User: The target is a putative bacterial monooxygenase.

Target sequence: MSLTIVASFQAHPGKGDALQEVLRGLIAPTLAEDGCVQYDLHRNNSDPDHFLFYETWETRPLWRDHAASDHIAAFGALKDELVAEMVVHEMSRVD

Starting nanobody, numbered sequentially: QVQLVESGGGLVQPGRSLRLSCAASGYTVSEYPNAWYRQAPGKQRELVASILGSGLTLYADSVKGRFTISRDNGKNTVYLQMNSLKPEDTAVYYCNVLFRGYWGQGTQVTVSS

Structure prediction before any mutation:
């Protein structure tokens, strides 16, 4: 059964463009990971400092491997300067 | 083909300065985030500084106020100005296209006291 991830990022005020650049950098390496089915970045039309990744993974273990990846570690090193709040929801699709 | 060539390392006394250079080819430094990492003996490689395509700079806490990352788009080169060097800054310094698997060969910085 596939896993849906909804990850929400609130940038520090005025850091939206910088956060977008960093989050966009995660797309190509993440799509190359085993088990990544979908990795779509969205920017909130009403709050330019707010972003969302909509993700689909084949399994939860493969998503956990992603969380341990070098590119996620690199993002983690930048997070405090860019991100005021991050929320991750693990979900199952309801047909 | 992406290539990154670091230079400018050396042996210096504490309190002195060095400027590292990263000559890039195969991509444009202003189009991607670029970064400097370092690895001390027996330690994991750690991010030191990054410069985003926008020009925004970000630093590890251990180097804030002492190190400055910059770039020269005309030379397609990224720099790390390292001031007030300390023995704990001793490491091999690598430049990197952030979030990509492209690394230079590294340049040794040794701060001897």
């Amino acid at each position: 059964m596939s896993l849906t991830i909804v990850a929400s990022f609130q940038a520090h005020p005025g850091k939206g463009d910088a956060l977008q650049e960093v989050l966009r950098g995660l797309i190509a390496p993440t799509l190359a990971e085993d088990g990544c089915v979908q990795y779509d970045l969205h920017r909130n039309n009403s709050d330019p400092d707010h972003f969302l990744f909509y993700e689909t993974w084949e399994t939860r273990p493969l998503w956990r491997d992603h969380a341990a990846s070098d590119h996620i570690a690199a993002f983690g090193a930048l997070k405090d300067e860019l991100v005021a709040e991050m929320v991750v929801h693990e979900m199952s699709r309801v047909d | 083909q992406v290539q990154l060539v670091e230079s400018g390392g050396g042996l210096v006394q504490p309190g002195r300065s060095l400027r590292l250079s990263c000559a890039a080819s195969g991509y444009t430094v202003s189009e991607y985030p670029n970064a400097w990492y370092r690895q001390a003996p027996g330690k994991q490689r750690e991010l030191v500084a990054s410069i985003l395509g926008s020009g925004l700079t970000l630093y590890a806490d251990s180097v804030k106020g002492r190190f400055t990352i910059s770039r020269d788009n005309g030379k397609n080169t990224v720099y790390l100005q390292m001031n007030s060097l300390k023995p704990e800054d001793t490491a091999v310094y690598y430049c990197n296209v952030l979030f990509r698997g492209y690394w230079g060969q590294g340049t040794q910085v040794t701060v001897s006291s």

Reply: All structures and binding outcomes here are predicted, not measured.

User: What happens with binder mutations S54L, L56P, L58I and L98N together? S54 has a backbone hydrogen bond to target E21, L58 rests against target L78, E81 and L82, and L56 and L98 only graze the surface.

Reply: They are predicted to weaken binding greatly. No reliable complex emerges, and no single mutation can be blamed.

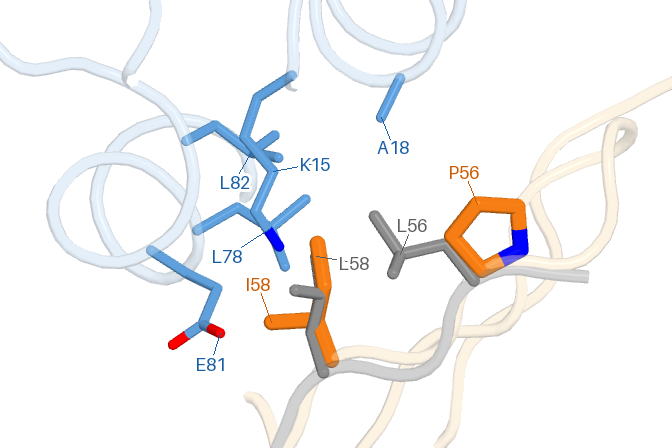
L58I and L56P near target K15, A18, L78, E81 and L82, with old side chains gray, new ones orange and target residues blue. Here and below, any dashes link polar atoms that lie close in one sampled model; a bond that most other predictions lack is treated as absent in the text.

User: And L56Q alone? This CDR2 leucine brushes target K15, A18 and L82.

Reply: Predicted binding weakens. Glutamine settles against A18 and binder Y59 gains a backbone hydrogen bond to target E81. However, binder K64 loses its salt bridge to E81 and binder D61 approaches the like-charged target D80, which may explain the cost.

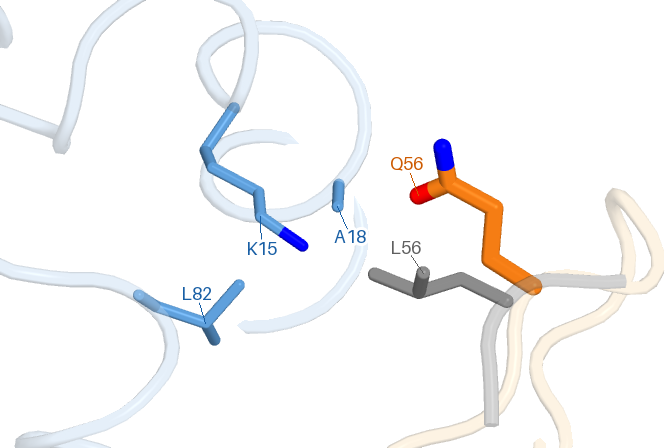
L56Q with target K15, A18 and L82.

User: What about L52F, G53Y, F99Q and R100K? In CDR2, L52 contacts target A18 and V22, and G53's backbone bonds to E21. In CDR3, F99 nestles among target V22, G25, L26, H71, A74 and F75, while R100 skims A28.

Reply: This variant is predicted to weaken binding severely, with no dependable placement. Crowding or lost hydrophobic contact could contribute, but the effects cannot be separated.

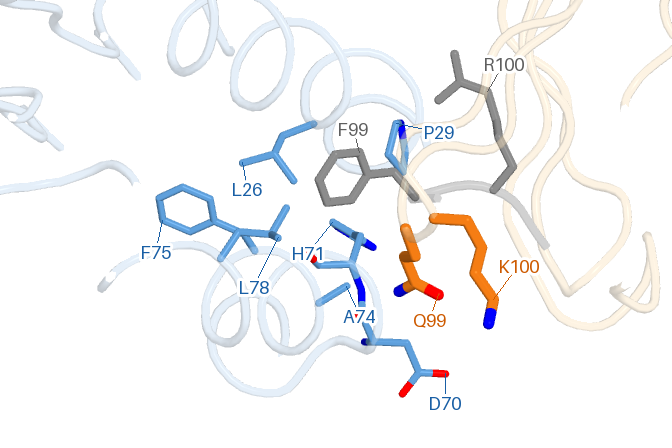
F99Q and R100K near target L26, H71, A74 and F75.

User: Suppose F99, in that pocket between target helices, gets the mutation F99W.

Reply: Binding is predicted to weaken sharply, and the model cannot place the nanobody with confidence. Tryptophan is probably too large for the pocket.

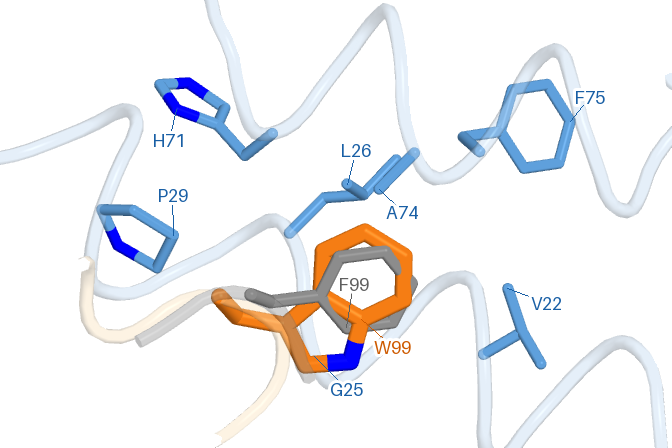
F99W with target V22, G25, L26, H71, A74 and F75.

User: How does G101D fare? This CDR3 glycine has no stable target contact.

Reply: It is predicted to strengthen binding greatly and becomes the working design. Aspartate makes no stable contact either, but binder L47 gains target A74, binder L98 gains target L78, and Y59's backbone bonds to E81, while S54's bond to E21 goes. Replacing a flexible glycine may steady the loop.

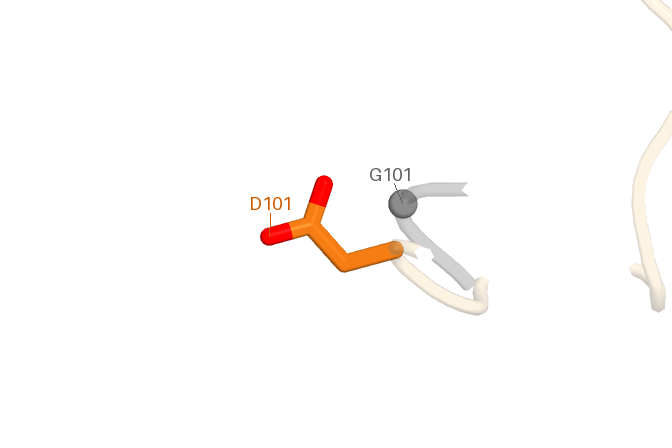
G101D, with no target residue close enough to draw.

User: Next is L58M, where CDR2 lies against target L78, E81 and L82.

Reply: The prediction is much weaker binding. Methionine reaches the same residues, but the Y59 bond to E81 disappears. Leucine's compact, branched shape may seat this strand better.

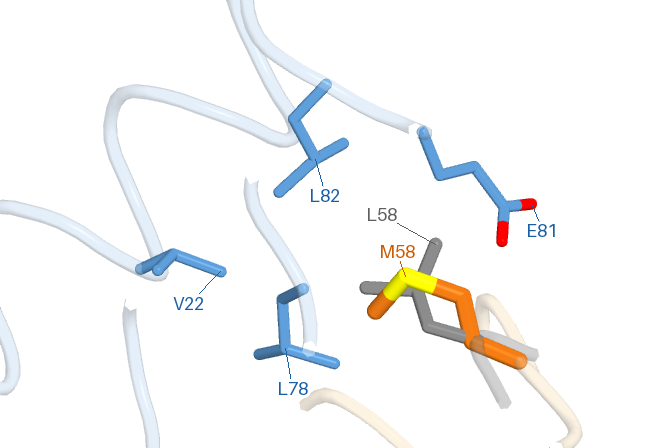
L58M with target V22, L78, E81 and L82.

User: What does L98Y do? In the working design, this CDR3 leucine leans on target L78.

Reply: It is predicted to weaken binding heavily, leaving no credible bound arrangement. Tyrosine's ring and hydroxyl may not fit this hydrophobic spot.

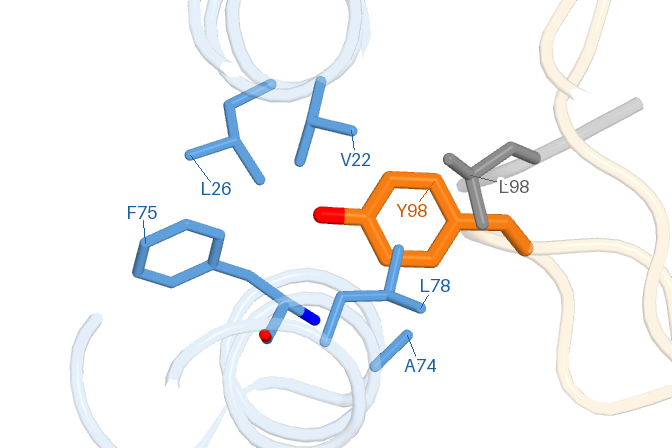
L98Y with target V22, L26, A74, F75 and L78.

User: And L58F, again facing target L78, E81 and L82?

Reply: Here binding is predicted to weaken. The ring keeps those contacts and binder S54 hydrogen-bonds to target E21, but framework L47 loses target A74, A77 and L78. The extra bulk may tilt the nanobody.

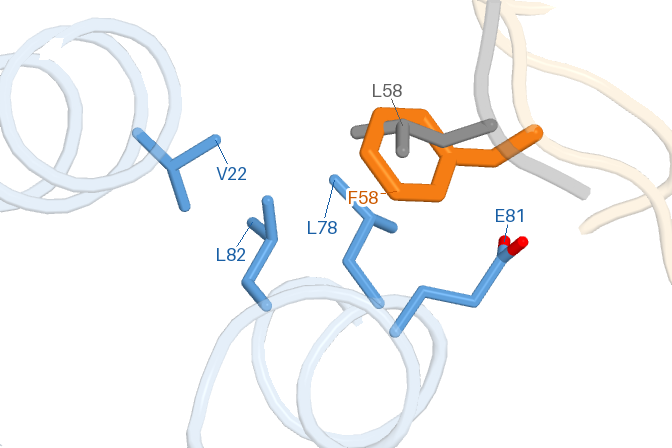
L58F with target V22, L78, E81 and L82.

User: In CDR1, Y32 only just reaches target E21. What about Y32W?

Reply: Predicted binding weakens considerably. Tryptophan finds no lasting contact. S54 regains its backbone bond to E21, but the L47–A74, Y59–E81 and L98–L78 binder–target contacts vanish. Tyrosine may help position the binder's loops.

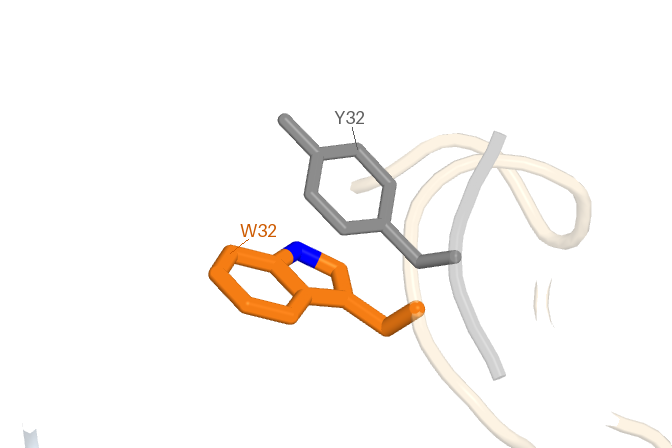
Y32W, with no target residue within drawing range.

User: What about G53T? The glycine bonds to target E21 through its backbone.

Reply: This is predicted to strengthen binding, and it joins the working design. Threonine keeps the backbone bond, adds a side-chain hydrogen bond and nestles against E21. A small hydroxyl side chain likely suits that carboxylate.

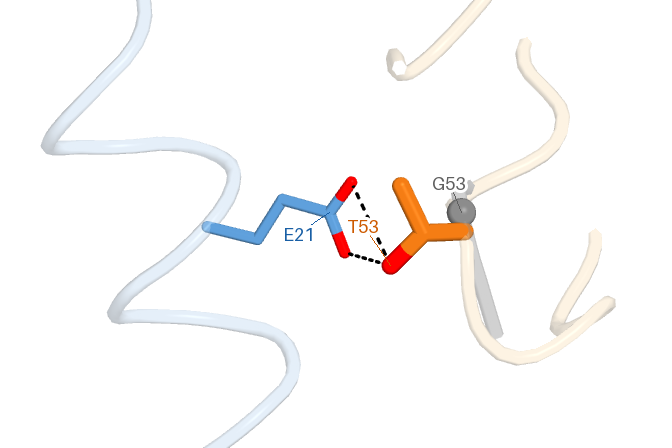
G53T with target E21.

User: Does Y32H change anything, given the tyrosine's marginal contact with target E21?

Reply: It is predicted to weaken binding. Histidine has no stable contact, and binder L98 loses target L78. With larger and smaller rings both faring worse, tyrosine may have a supporting structural role.

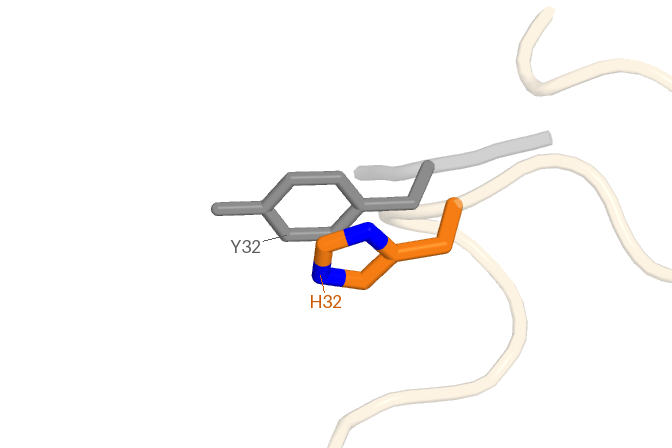
Y32H, with no target residue near enough to show.

User: What does L56Q do now that L56 only brushes target A18?

Reply: Predicted binding is essentially unchanged, so leucine stays. Glutamine grazes target K15 and A18. Its earlier cost apparently depended on the surrounding design.

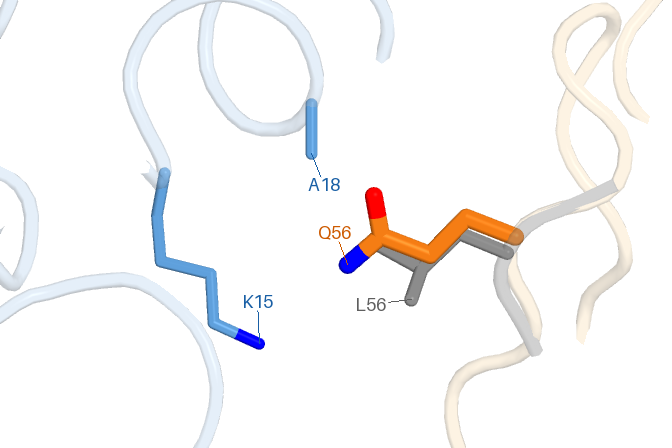
L56Q with target K15 and A18.

User: And R100T? The arginine now has no lasting target contact.

Reply: The mutation is predicted to weaken binding. Threonine has none either, yet binder P33 loses target E21, L47 loses A74, and Y59 loses its bond to E81. The effect seems indirect, perhaps through CDR3's shape.

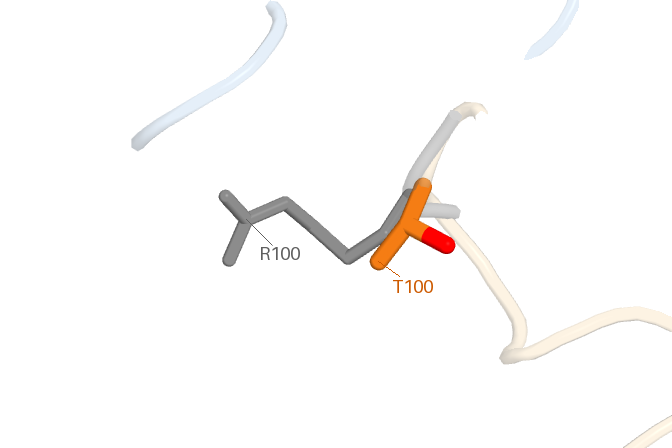
R100T, with no target residue close enough to draw.

User: How about F99H, in the pocket lined by target V22, G25, L26, H71, A74 and F75?

Reply: A large weakening is predicted. Histidine retains only G25, L26 and A74. Being smaller and more polar, it probably fills this largely hydrophobic pocket poorly.

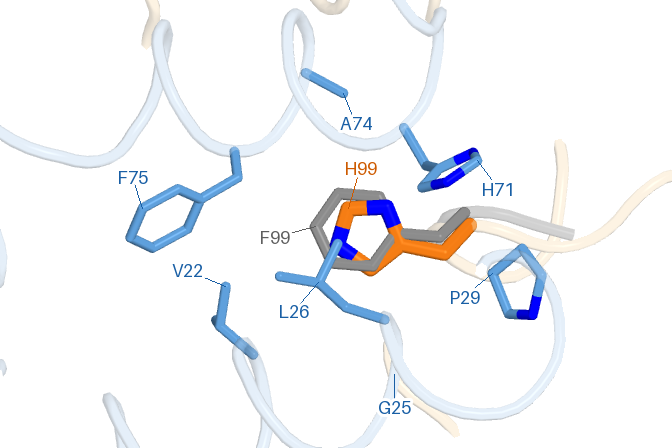
F99H with target V22, G25, L26, H71, A74 and F75.

User: What if E31D, P33M, T57G and R100T come together? P33 sits against target E21, T57 skims E81, and E31 and R100 lack stable contacts.

Reply: The combination is predicted to strengthen binding and becomes the working design. M33 reaches target V22 as well as E21, G57 still skims E81, and D31 and T100 make no stable contact. Binder S50 gains target L78, while L98 loses it and F99 loses F75. Methionine's reach may help, but no mutation can take the credit, and R100T alone is unfavorable.

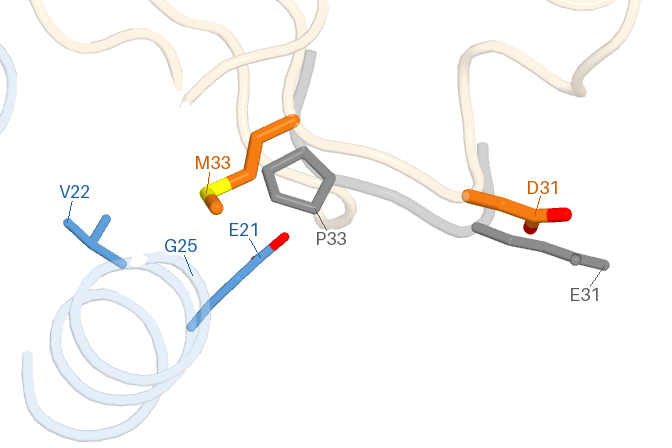
P33M and E31D with target E21, V22 and G25.

User: What follows from L58T, with leucine still against target L78, E81 and L82?

Reply: Binding is predicted to weaken. Threonine keeps only E81. F99 regains target F75, but the L47–A74, S50–L78 and Y59–E81 binder–target contacts are lost. Threonine seems too short to cover the target's leucines.

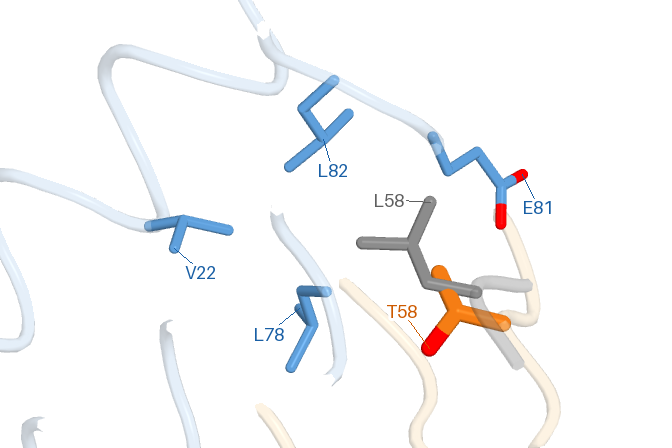
L58T with target V22, L78, E81 and L82.

User: And L58Q, replacing the leucine on that same patch?

Reply: It is predicted to weaken binding substantially. Glutamine reaches L78, E81 and L82, though binder S50 loses L78. A polar amide probably suits the leucines poorly, so touching the same residues is not enough.

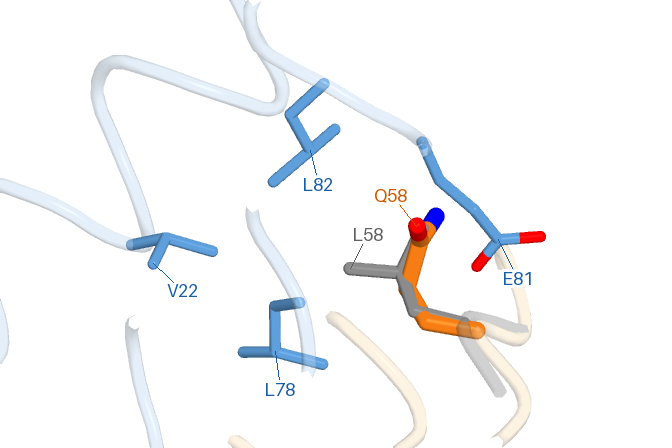
L58Q with target V22, L78, E81 and L82.

User: Which design is best overall?

Reply: The working design carrying E31D, P33M, G53T, T57G, R100T and G101D. It has a confidently modelled interface and is predicted to bind far more strongly than the start.

Final sequence: QVQLVESGGGLVQPGRSLRLSCAASGYTVSDYMNAWYRQAPGKQRELVASILTSGLGLYADSVKGRFTISRDNGKNTVYLQMNSLKPEDTAVYYCNVLFTDYWGQGTQVTVSS

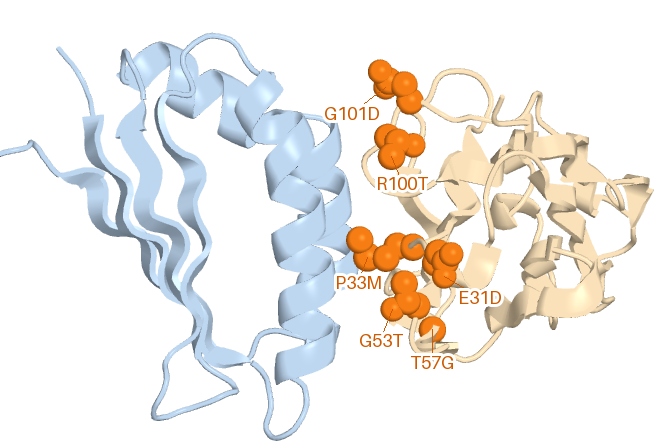
The final complex, with the target pale blue, the binder pale orange and the changed side chains as orange spheres.

User: What does this target want from a binder?

Reply: The predictions favor well-fitted hydrophobic side chains against its helices. Binder F99 fills the pocket at target V22, G25, L26, H71 and A74, and binder L58 covers target L78, E81 and L82. Every replacement tried at either position fares worse. Binder L47 and S50 also meet target L78, while L52 and M33 meet V22.

The target's glutamates take hydrogen bonds, E21 from binder T53 and E81 from the Y59 backbone. The predictions also favor aspartate over glycine at binder 101 and keeping Y32, although neither has much direct contact.

They argue against larger or more polar residues at 99, tyrosine at 98, and bulkier, more flexible or polar substitutes for L58.